# Reading the interface between a minibinder and a bacterial TIM barrel

The target was a bacterial xylose isomerase-like TIM barrel domain-containing protein: MKGIRAELSPERESWGGTPAEAGPKLQFPTVARERIAIASYPFREFIAGRGQLPGAPQDKAGGTSGTAPARQASKGKMELKEFAAHVSAKFKIKKIEPWSEHFRSLDKAYLEEVRAAVAQAGGAIVNIAVDGEHSPYAADGAERERAIAFSKLWIDVATVIGSPSVRTNIAAAKDSKPDLERTAESLKRVAEYGAAKNVVVNLENDNPVSEDPFFLVKVIEKVDSQWLHALPDFGNSVAAHEDEYAYKGIEEMFGRAYNISHVKETEVGEKGKTAHVDLAKTFGIAKQHGYKGYFSMEWDSPGDPYQGTAGLIEKTLKNLS

The starting design was a minibinder of 63 residues: MLTNEQKIRKFLAKWYPGATVEVRPARDGDDLIDEYIVRGEDVEFVDTAAELLPLAEYFLAAE

The site centered on a target helix that offered charge at E145 and R146 and nonpolar surface at A142, A149, F150 and L153, with the loop residue L106 nearby. The binder covered it with two helices, its third strand and neighboring loops. All structures and binding changes here were computed, with nothing measured in the lab.

Each variant was built from the best design so far, the incumbent, and compared with it.

## The aromatic residues and their neighbors

When the binder was edited by Y58D/F59W, it was predicted to bind less strongly. On the binder's second helix, Y58 had hydrogen-bonded to target R50 and rested against L106, F150 and L153, while binder F59 only grazed L153. The variant could not be placed reliably, but a short, charged aspartate was plausibly a poor cover for that nonpolar patch.

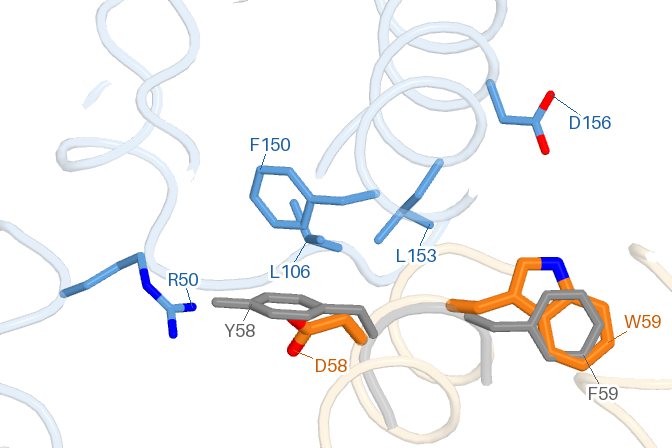
Y58D/F59W near target R50, L106, F150 and L153, with old side chains in gray, new ones in orange and target residues in blue. These views use one predicted model apiece and draw its polar contacts as dashes; only those that persist from model to model count as bonds in the text.

With W15M/D47T, the binder's modelled hold loosened. Its W15 had lain against target K152 and Y193, and its D47 had formed a salt bridge with target R146. No dependable pose emerged, and losing either the broad ring or the negative charge could have been responsible.

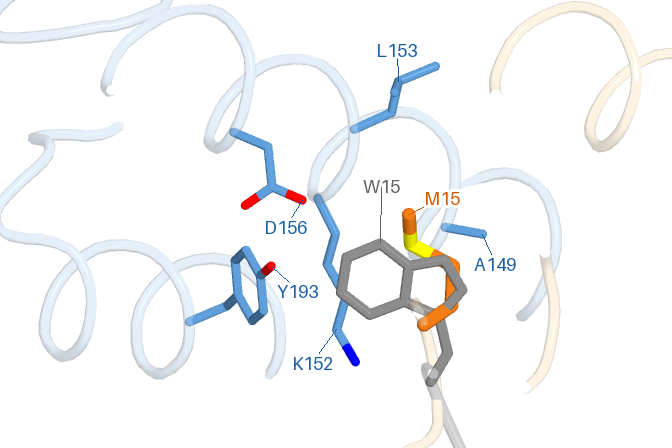
W15M beside target K152, L153 and Y193.

Computed against the incumbent, K14H/Y16D was negative for binding. Binder K14 had sat near the like charge of target K197, and binder Y16 had hydrogen-bonded to target E145. The new geometry was uncertain, but an aspartate facing E145 may have introduced more repulsion than removing the lysine relieved.

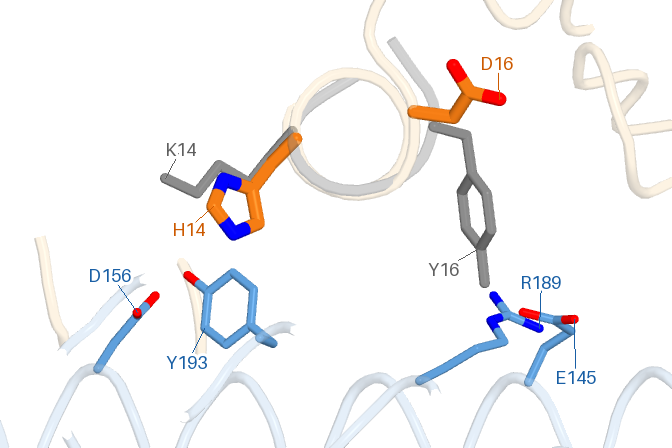
K14H/Y16D with target E145, D156, R189 and Y193.

For W15R/E51Q, the predicted outcome was a loss of affinity. The binder gave up the ring that met target K152 and Y193, along with an acid that paired with target R146. Glutamine can hydrogen-bond but cannot form a salt bridge, although without a trustworthy pose the cause remained open.

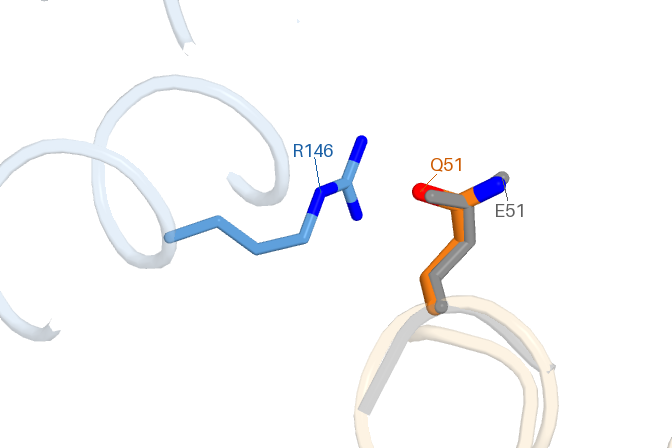
E51Q next to target R146.

## The second helix and the chain's end

Following L55R/Y58R, predicted affinity decreased relative to the incumbent. Binder L55 had leaned on target R146 and F150, next to the patch under binder Y58. The variant found no clear placement, perhaps because it brought positive charges onto nonpolar surface beside a target arginine.

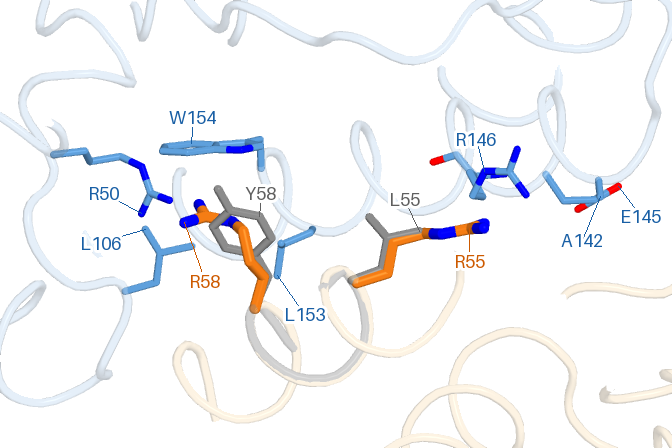
L55R/Y58R among target R50, L106, R146 and L153.

Given F59I/E63K, the binder was expected to bind less strongly. Its F59 and E63 had only brushed target L153 and K108, respectively, and the new arrangement was unresolved. A lysine near K108 might have been repelled, but such marginal contacts explained little.

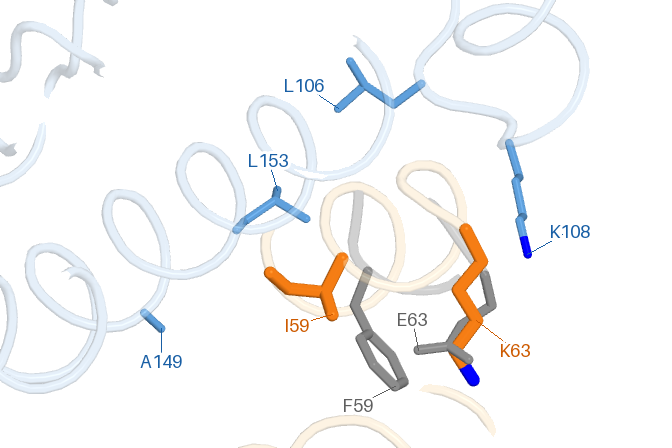
F59I/E63K with target L106, K108, A149 and L153.

With V43N/A61R, the predicted grip on the target weakened. Binder V43 had touched target E145, while binder A61 had nestled against target L106 and made a backbone-to-backbone hydrogen bond with D107. Arginine may have been too bulky for so close an approach, though there was no reliable pose to check. The starting design remained the incumbent.

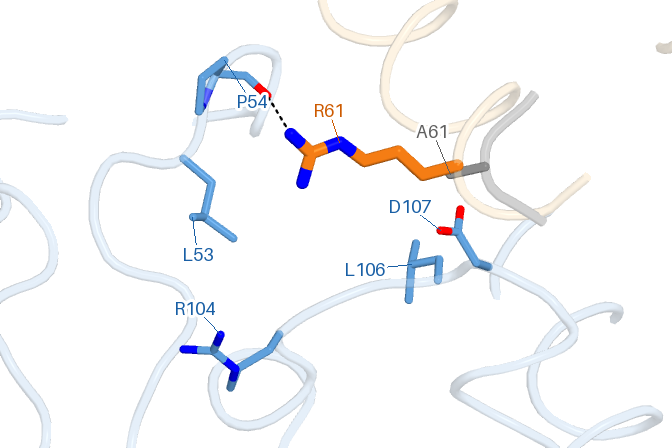
A61R near target R104, L106 and D107.

In the computed comparison, E51D/A62L was strongly positive for binding, and both substitutions were carried forward. The binder's shorter D51 kept the salt bridge to target R146. Its A62 had scarcely reached the target, whereas L62 settled against target V157. Binder A61 also shifted its backbone hydrogen bond from target D107 to K108, and the binder's P54 met target G55. The added nonpolar reach of leucine was an appealing explanation, but the shorter acid could also have helped seat the helix.

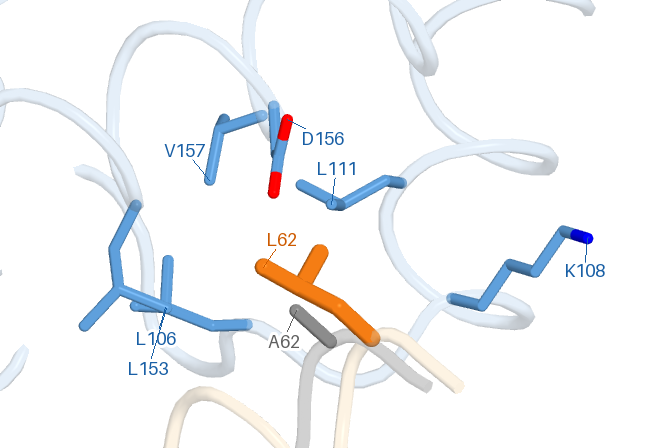
A62L among target L106, K108, L153 and V157.

The prediction for Y58L/F59Q was a gain of affinity, making this variant the incumbent. Binder Y58 had by then been touching target L53, L106 and L153, and leucine retained the latter two. Binder Q59 made fuller contact with target L153 than phenylalanine had. Replacing two rigid rings may have let the helix fit better, though neither substitution was tested alone.

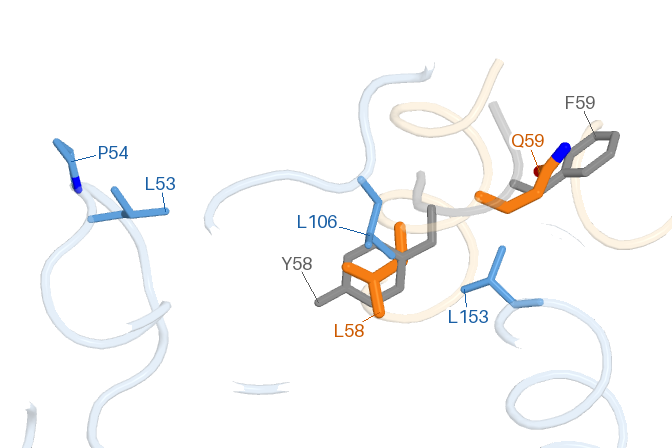
Y58L/F59Q beside target L53, P54, L106 and L153.

## Around target E145 and R146

Modelled affinity fell sharply from the incumbent's level after Y16R/D47I. The binder lost the tyrosine that hydrogen-bonded to target E145 and the aspartate that sat against A142 and paired with R146. Arginine might have seemed a natural partner for E145, but no credible pose supported that pairing. Removing a countercharge from R146 was one possible cost.

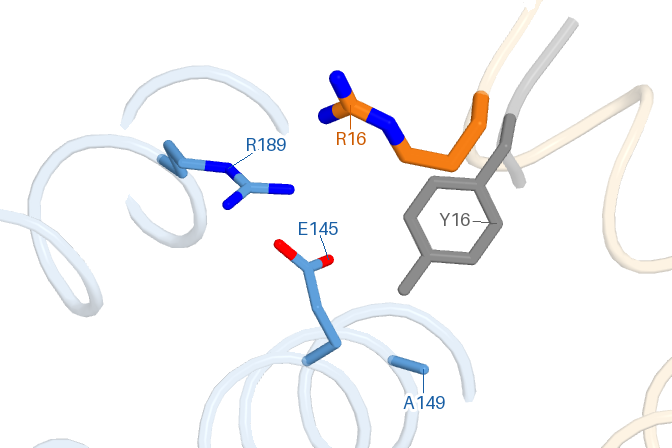
Y16R with target E145, A149 and R189.

Once edited by F45I/D47Y, the binder was predicted to bind far less strongly. On its third strand, F45 had covered target A142 and E145, beside the salt bridge from binder D47 to target R146. The new contacts could not be established, but a bulky, neutral tyrosine seemed ill suited to replace a small acid.

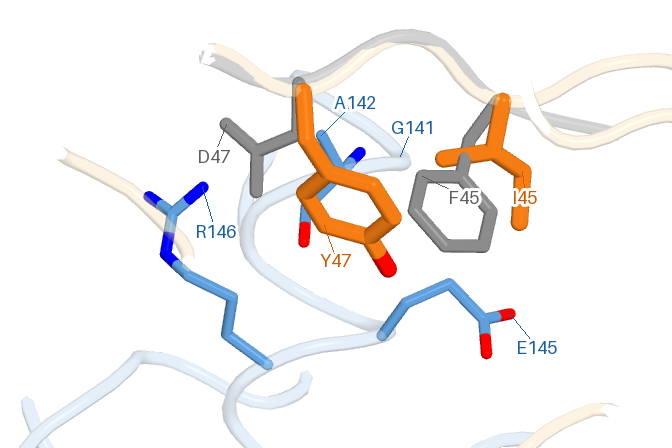
F45I/D47Y against target G141, A142, E145 and R146.

With D47G/D51E, the computed hold slackened. Binder E51 still formed a salt bridge with target R146, but G47 made no lasting contact with the target. This suggested that R146 was better served by two acids than by one, although glycine's flexibility in a strand or the longer side chain at binder position 51 could have contributed.

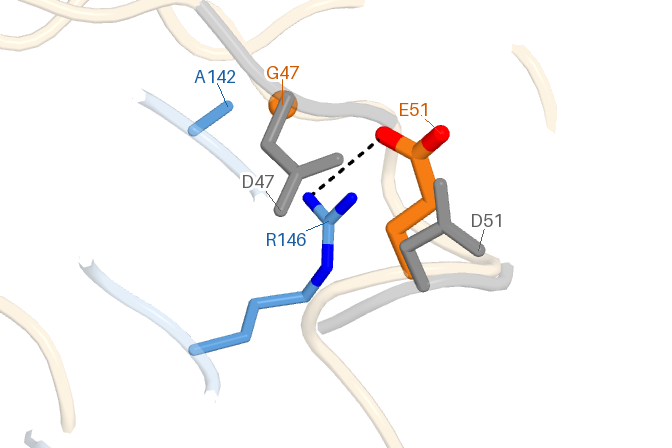
D47G/D51E beside target A142 and R146.

## The nonpolar patch and its rim

Set against the incumbent, Y16H/L58M was computed to be positive for binding, and both substitutions were kept. Binder H16 stayed against target E145 without tyrosine's hydrogen bond. Binder M58 preserved leucine's contacts with target L106 and L153 and extended to P54, F150 and W154. Nearby, binder A61 and L62 gained contact with target L106 and L153, respectively. Methionine's long, flexible side chain probably filled the patch more completely, though its effect could not be separated from histidine's.

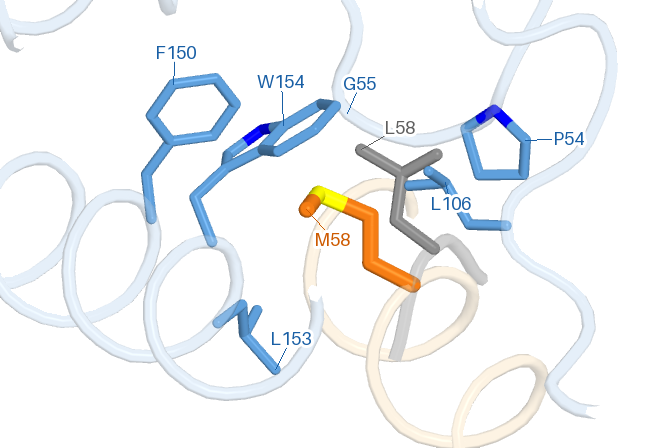
L58M among target P54, L106, F150, L153 and W154.

For F45I/M58F, the prediction was essentially no change in affinity, so the incumbent stayed. Binder I45 added target G141 to the old contacts and binder F58 added V157, while binder L62 lost touch with L153. Both substituted positions appeared to accept another hydrophobic shape. That pointed toward D47Y as the likelier problem in the earlier F45I/D47Y pair, although the backgrounds differed.

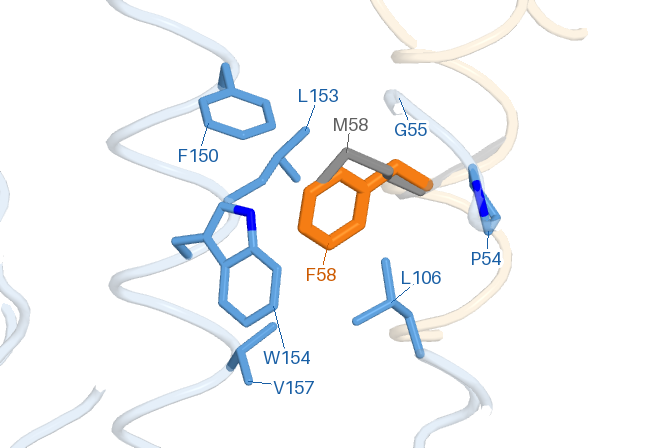
M58F with target L106, F150, L153, W154 and V157.

Predicted affinity was roughly maintained following W15R/D51E, and the incumbent was again retained. Binder W15 had spanned target K152, L153 and Y193, whereas R15 kept only L153 of these and formed a salt bridge with D156. Meanwhile, binder K14 lost its own bridge to D156, and binder L62 parted from target L153. One ion pair may simply have replaced another. Binder E51 still paired with target R146, suggesting that either acid could serve there.

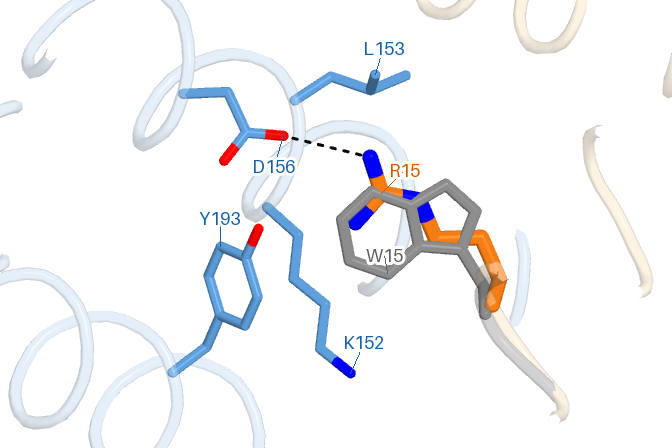
W15R near target K152, L153, D156 and Y193.

When it carried L55D/A61V, the binder was expected to bind much less strongly. Its L55 had rested on target R146, F150 and L153, and its A61 had fitted against target L106 with a backbone hydrogen bond to K108. No convincing pose remained. Burying an aspartate may have cost more than nearby R146 could repay, and branched valine may have crowded or destabilized the end of the helix.

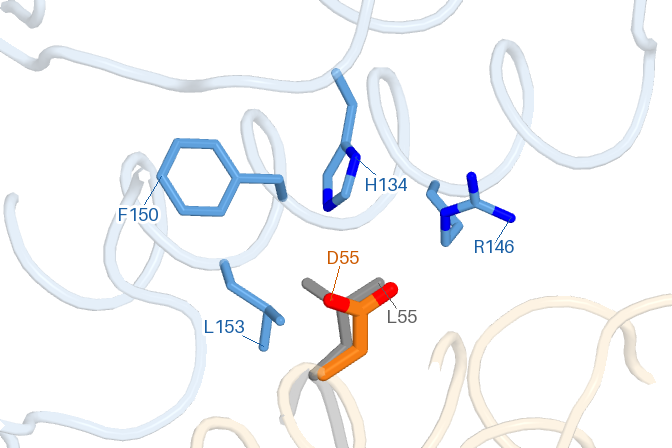
L55D beside target H134, R146, F150 and L153.

## The interface as a whole

The best design combined Y16H/E51D/Y58M/F59Q/A62L and was predicted to bind far better than the start, with a confidently modelled interface.

Its sequence was: MLTNEQKIRKFLAKWHPGATVEVRPARDGDDLIDEYIVRGEDVEFVDTAADLLPLAEMQLALE

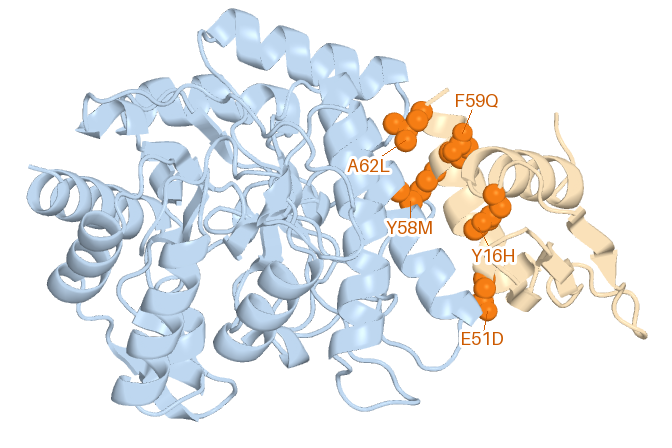
The whole final complex, with the target in pale blue, the binder in pale orange and side chains that differ from the start as orange spheres.

The predictions favored a binder whose second helix laid nonpolar side chains across target L106, F150, L153, W154 and V157. That meant leucine at 55 and 62, methionine or phenylalanine at 58, and a small alanine at 61, where the backbones met. They also favored two acids facing target R146: aspartate at binder position 47, and aspartate or glutamate at 51.

Around this core, binder position 45 took phenylalanine or isoleucine over target A142, position 16 took histidine or tyrosine against target E145, and position 15 took tryptophan or, in one background, arginine. Because substitutions came in pairs, these preferences remained inferences. The changes to avoid, as far as the predictions went, were charge at binder positions 16, 55 or 58, extra bulk at 61 and, most consistently, loss of the aspartate at 47.